Nanobody substitutions against a reactive intermediate/imine deaminase

The target is a reactive intermediate/imine deaminase from Terriglobales: MTVGESKGLPFSDGMLVGNTLYIAGQEGTDTNNKLLAGGIGPETQQALENIQNVVKAAGFELKDVVAVTVYLADIHEFGDMNKVYRSVMPDPKPARATVQVAALVNNARIEISAIAVKGK

The starting nanobody, numbered sequentially along its chain, is: QVQLQESGGGLVQAGGSLRLSCAASGSISSNYHLGWYRQAPGKQRELVAVILSGSTLYADSVKGRFTISRDNAKNTVYLQMDSLRPEDTAVYYCNAESIINASDEYWGQGTQVTVSS

All structures and binding effects described here are predicted by computation, and none is measured at the bench.

The V50S/L52F/Y58F/E97A mutant ranks lower than the starting design and cannot be placed on the target with confidence. In the starting design, the binder's V50 and L52 in CDR2 lie against the target's K83, while E97 in CDR3 forms salt bridges with target K83 and R86. Alanine cannot pair with either charge, and the other substitutions reshape CDR2, so several causes are plausible.

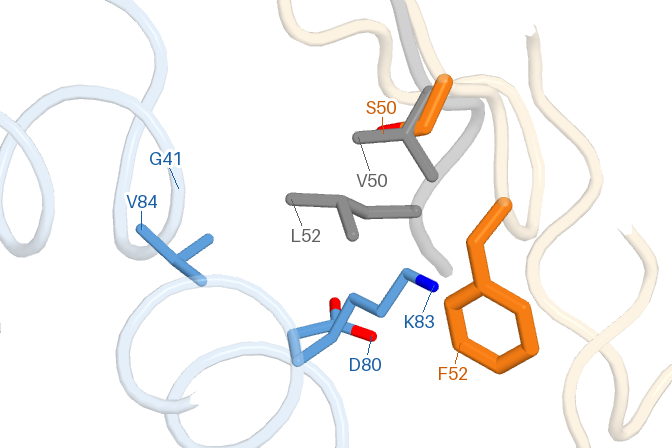
L52F and V50S overlaid on the earlier pose near target G41, D80, K83 and V84, with old side chains gray, new ones orange and target residues blue. In every panel, a dashed line is a polar contact in that particular model; only those that persist from model to model count as bonds in the text.

S53T/L57Y/A102P ranks higher and becomes the running best. In CDR2, threonine keeps the serine's backbone and side-chain hydrogen bonds to target D80. Y57 gives up the leucine's contact with target G41 and P42, stays against Q45 and V84, and hydrogen bonds to S87. In CDR3, proline rests on target R86 as alanine did. Elsewhere, binder D60 gains a hydrogen bond to target Q45, and binder N95 loses its bond to K83. The new polar contacts may help, though no substitution is tested alone.

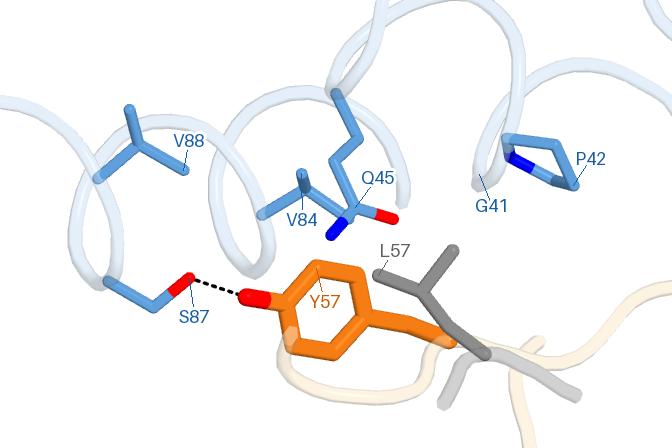
L57Y beside target G41, P42, Q45, V84 and S87.

With L52I/E97G/I99L, the design ranks far lower than the running best and has no reliable docked position. Glycine removes the binder's salt bridges to target K83 and R86, a likely cost. The two isomer swaps also alter the shapes that meet target D80 and K83 (binder position 52) and G79 (position 99).

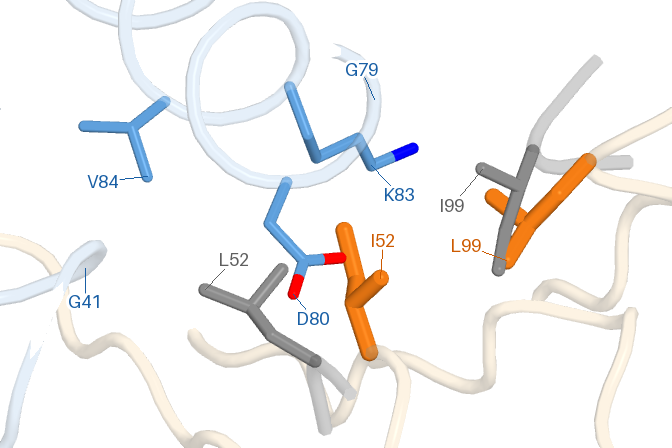
L52I and I99L overlaid on the earlier pose near target G79, D80, K83 and V84.

Y58D/N95F/I99L also ranks far lower, with an uncertain binding mode. Binder Y58 in CDR2 bonds to target Q45 through its backbone, N95 in CDR3 only grazes K83, and I99 covers G79. A new charge at 58 or a bulky ring at 95 could be disruptive, but these light contacts do not identify the cause.

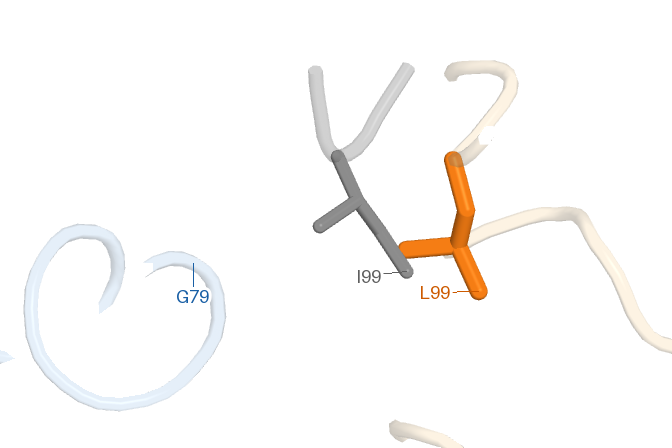
I99L overlaid on the earlier pose beside target G79.

The G54R/Y57N/I99V/I100S mutant ranks far higher and takes over as the running best. Where glycine made no lasting contact, R54 in CDR2 forms a salt bridge with the target's loop residue D74, lies along E77 and bonds through its backbone to D80. A long, positive side chain suits this acidic patch. N57 loses the tyrosine's bond to target S87, but hydrogen bonds to Q45 and fits against G41, P42 and V84. Binder V99 still covers target G79, position 100 stays clear of the target, and binder S55 gains a bond to the backbone of target G38.

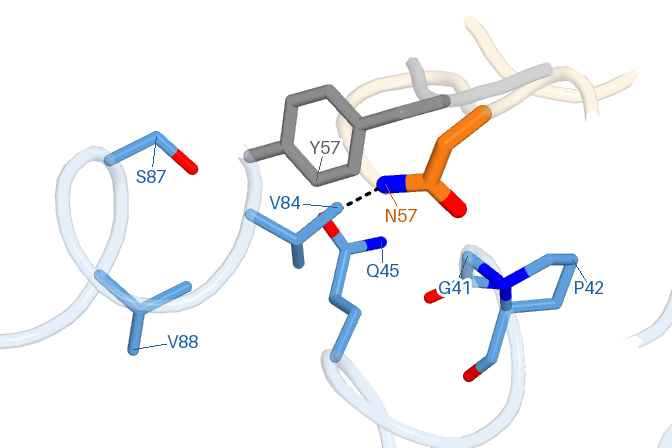
Y57N among target G41, P42, Q45, V84 and S87.

S98N/D104L ranks about level with the running best and is not kept. Neither CDR3 position holds a steady contact before or after, which probably explains the indifference. Binder N57 merely adds some packing against target Q45.

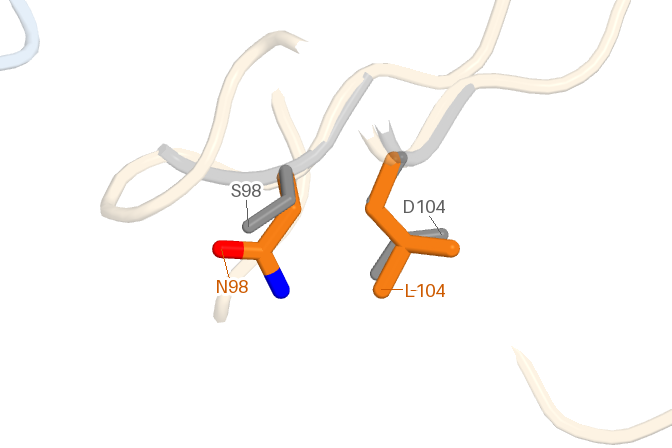
S98N and D104L, with no target residue near enough to draw.

For S55D/N57F/E97T, the ranking is far lower. Binder S55 hydrogen bonds to the backbone of target G38 and G41, whereas aspartate only brushes that stretch. F57 covers much the same surface as asparagine but cannot hydrogen bond to target Q45. T97 offers target K83 a neutral hydrogen bond in place of the salt bridges to K83 and R86. Binder R54 also loses its hold on target E77 and D80, so polar contacts suffer across the interface.

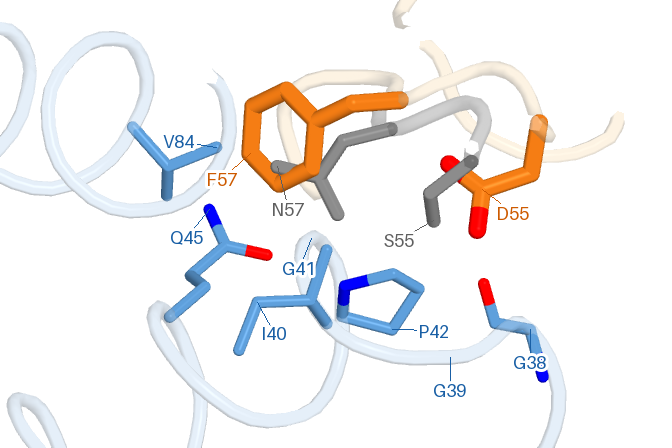
N57F and S55D near target G38, I40, G41, P42, Q45 and V84.

T53S/R54G/V99I, which restores the starting residues at those positions, ranks far lower. Serine keeps the bonds to target D80, but glycine gives up D74 and E77 and scarcely reaches D80. Binder I99 only skims target G79, and S55 loses its bonds to the target backbone. Removing the arginine is the most evident loss, suggesting that it supplied much of the earlier gain.

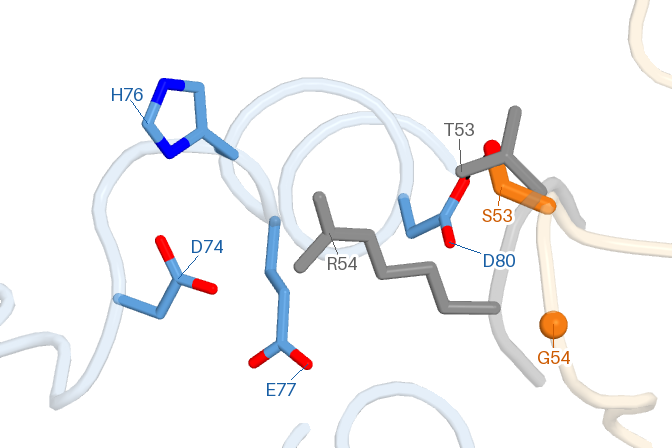
R54G and T53S near target D74, H76, E77 and D80.

The L52M/Y58L/A59Y/P102G mutant ranks lower. In CDR2, M52 extends its contact to target V84, L58 retains the backbone bond to Q45, and Y59 lies against Q45, V84 and S87, hydrogen bonding to S87. However, binder G102 leaves target R86, binder N57 and D60 lose their bonds to Q45, and E97 no longer nestles against K83. The added surface apparently does not repay these losses.

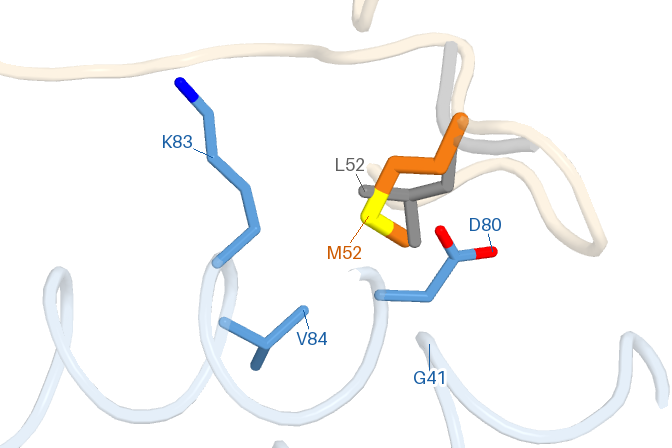
L52M near target G41, D80, K83 and V84.

V50I/S55D/Y58V/E97D ranks far lower. Binder I50 still meets target K83, V58 keeps the backbone bond to Q45, and D55 here bonds to the backbone of I40 and G41. D97 pairs with target K83 but not R86, which suggests that glutamate's length matters as well as its charge. Binder P102 also leaves R86, and R54 slips from target E77 and D80.

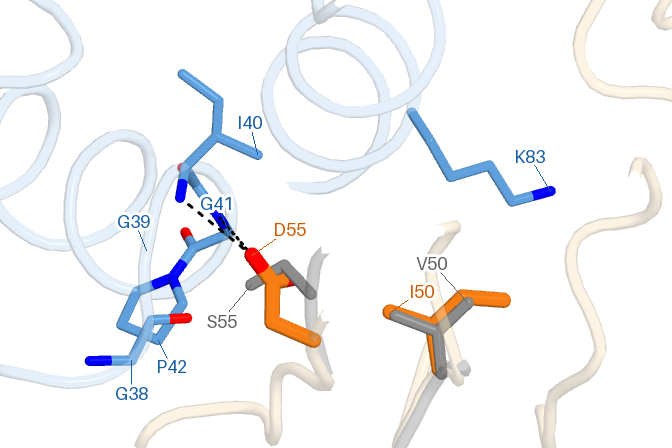
S55D and V50I near target G38, I40, G41 and K83.

With T53Y/N57L, the design again ranks far lower. Tyrosine keeps the backbone bond to target D80 but loses the side-chain bond that a small hydroxyl residue makes. Leucine touches target Q45 without hydrogen bonding to it. Binder L47, V50 and Y58 also lose their respective contacts with target S87, K83 and Q45, as though the whole face sits less snugly.

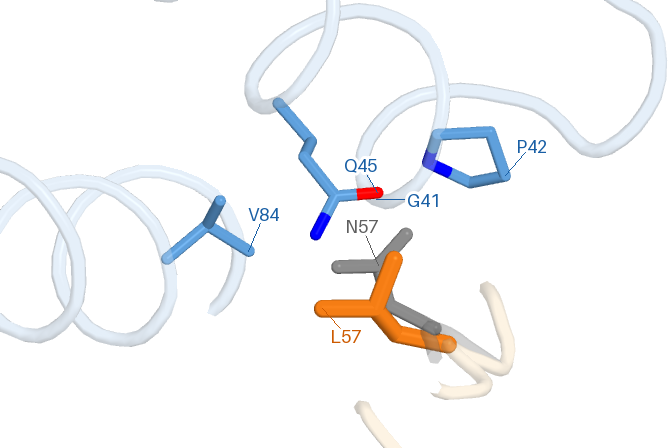
N57L beside target G41, P42, Q45 and V84.

L52K/T53S/R54F ranks far lower, and its position on the target is unresolved. Lysine puts a positive charge where the binder's leucine lay against target K83, and phenylalanine cannot form a salt bridge with target D74. Both look more damaging than serine at 53, which bonds well to target D80 in other designs.

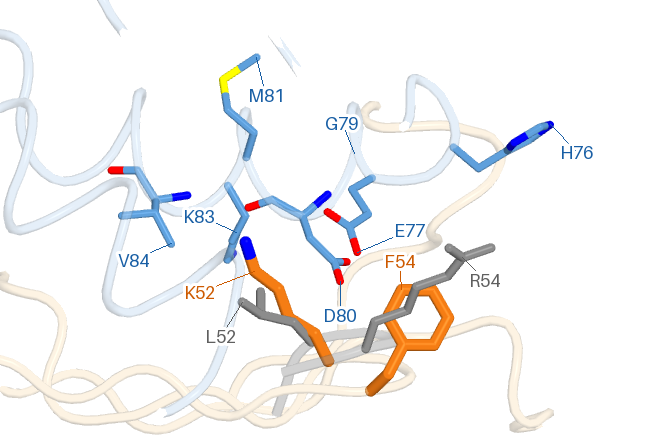
R54F and L52K overlaid on the earlier pose near target H76, E77, D80 and K83.

The S55A/E97Y mutant ranks far lower and yields no dependable complex. Alanine removes the binder hydroxyl that bonds to target G38 and G41, while tyrosine puts a large neutral ring in place of the charge partner of target K83 and R86. The latter echoes the earlier losses involving E97, though the effects cannot be separated.

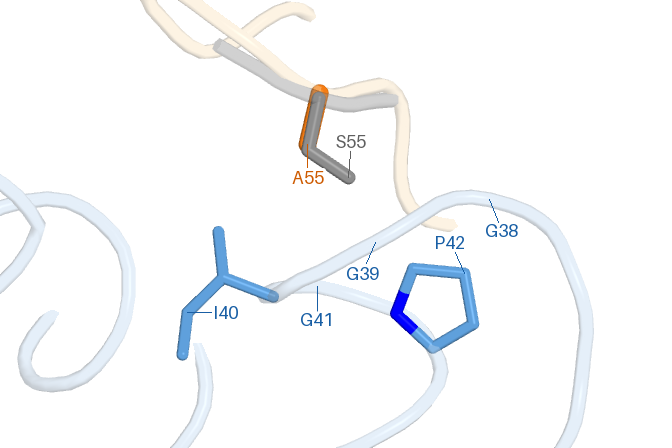
S55A overlaid on the earlier pose near target G38, I40 and G41.

N31G/S55G ranks higher and is carried forward as the running best. Binder position 31 in CDR1 has no steady contact either way, and G55 gives up the serine's bonds to target G38 and G41, so those bonds appear dispensable. The contacts at these positions do not explain the gain. Glycine may let the loops settle more comfortably, and in this design binder R54 pairs with target E77 as well as D74, despite lying near R109.

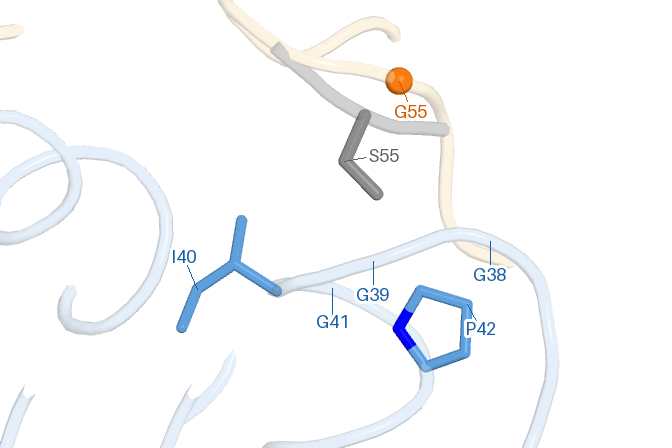
S55G beside target G38, I40, G41 and P42.

For L52R/R54K/N57P/N95Q, the ranking is far lower and the docking is uncertain. Arginine at binder 52 brings a like charge toward target K83, lysine at 54 shortens the reach toward D74 and E77, and proline at 57 removes the amide that bonds to Q45. Any of these could contribute, while binder N95 had little contact to lose.

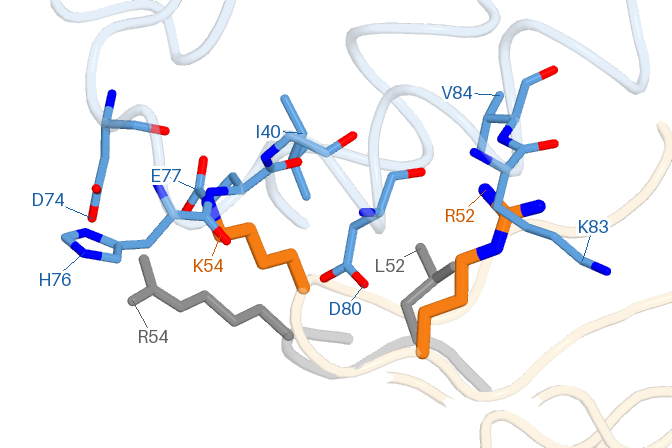
R54K and L52R overlaid on the earlier pose near target D74, E77, D80 and K83.

N57Y/Y58N ranks lower. Binder N58 preserves the backbone bond to target Q45. Y57 lies against Q45 and V84 but loses the asparagine's hydrogen bond and its contact with G41, and this time makes no bond to target S87. Although tyrosine was part of an earlier improvement over leucine, the small amide seems the better fit.

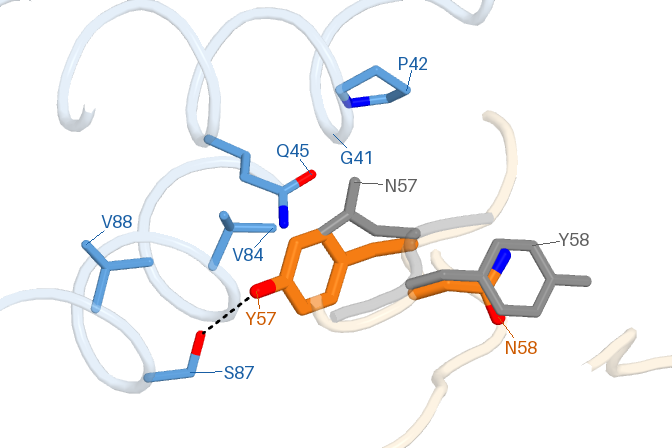
N57Y and Y58N near target G41, Q45, V84 and S87.

The R54K/N57V/Y58F mutant ranks lower too. Lysine retains the backbone bond to target D80 but pairs with neither D74 nor E77, so positive charge alone seems insufficient. V57 fits against target G41, P42 and V84 without bonding to Q45, and F58 keeps its backbone bond. Binder K63 replaces D60 as a partner for target Q45, and binder N95 bonds to K83, evidently without making up the difference.

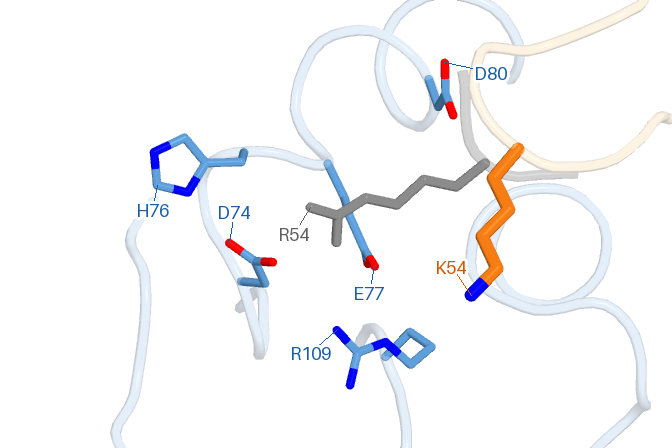
R54K near target D74, E77, D80 and R109.

H33Y/R54E/N57T ranks far lower. In CDR1, tyrosine keeps the histidine's contacts with target D80 and K83 and adds bonds to the backbone of G79 and D80. Glutamate at binder 54, however, loses the salt bridges to D74 and E77 and is probably repelled by them. T57 bonds to the backbone of target G41 instead of to Q45, which also loses binder Y58 and D60 as partners.

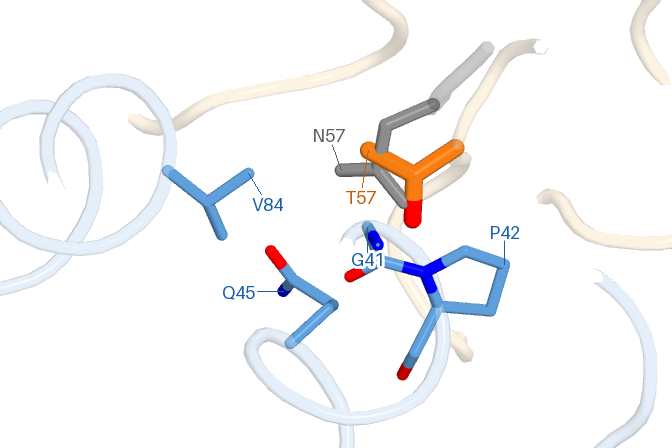
N57T beside target G41, P42, Q45 and V84.

With N57P/E97L, the design ranks far lower and no placement on the target is trustworthy. Proline removes the binder's side-chain bond to target Q45 and constrains CDR2. Leucine offers roughly the bulk of glutamate but no charge for target K83 and R86.

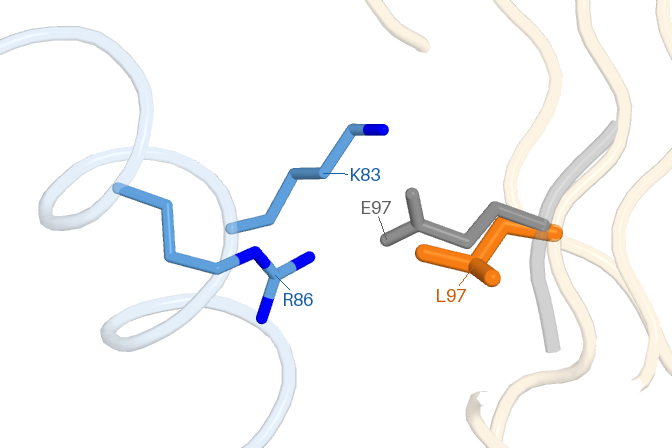
E97L overlaid on the earlier pose beside target K83 and R86.

The best design overall is the N31G/S55G mutant, which differs from the start by N31G/S53T/G54R/S55G/L57N/I99V/I100S/A102P. It ranks far higher than the starting design and has a confidently predicted interface.

Its sequence is: QVQLQESGGGLVQAGGSLRLSCAASGSISSGYHLGWYRQAPGKQRELVAVILTRGTNYADSVKGRFTISRDNAKNTVYLQMDSLRPEDTAVYYCNAESVSNPSDEYWGQGTQVTVSS

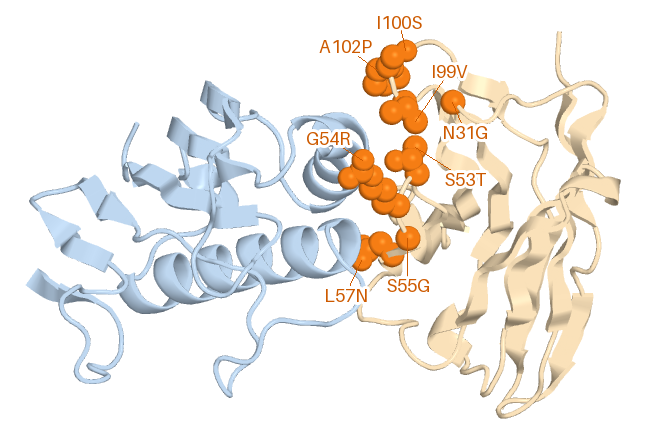
The final complex, with the target pale blue, the binder pale orange and the side chains that differ from the start as orange spheres.

Because the substitutions come in groups, the preferences at single positions are inferences. The predictions favor a binder that matches the charges along the target's helical stretch from H76 to S87. Arginine at binder 54 serves the acidic D74 and E77, and glutamate at 97 serves the basic K83 and R86. Every mutant that replaces either ranks lower, even with lysine or aspartate. Between them, target D80 takes hydrogen bonds from binder H33 and a small hydroxyl residue at 53. Target K83 is enclosed by binder H33, V50 and L52 and hydrogen bonded by the framework residue Y37.

On the neighboring target helix, the predictions favor asparagine at binder 57, which fits against G41 and bonds to Q45, supported by the backbone of Y58 and by D60. Compact nonpolar residues suit the edges, with binder V99 on target G79, P102 on R86 and L47 on S87. Glycine is accommodated at binder 31 and 55, and positions 98 and 104 appear tolerant.

The predictions disfavor positive charge at binder 52, bulk at 53, acidic residues at 54 or 55, and added surface that comes at the expense of the salt bridges or the hydrogen bonds to target Q45.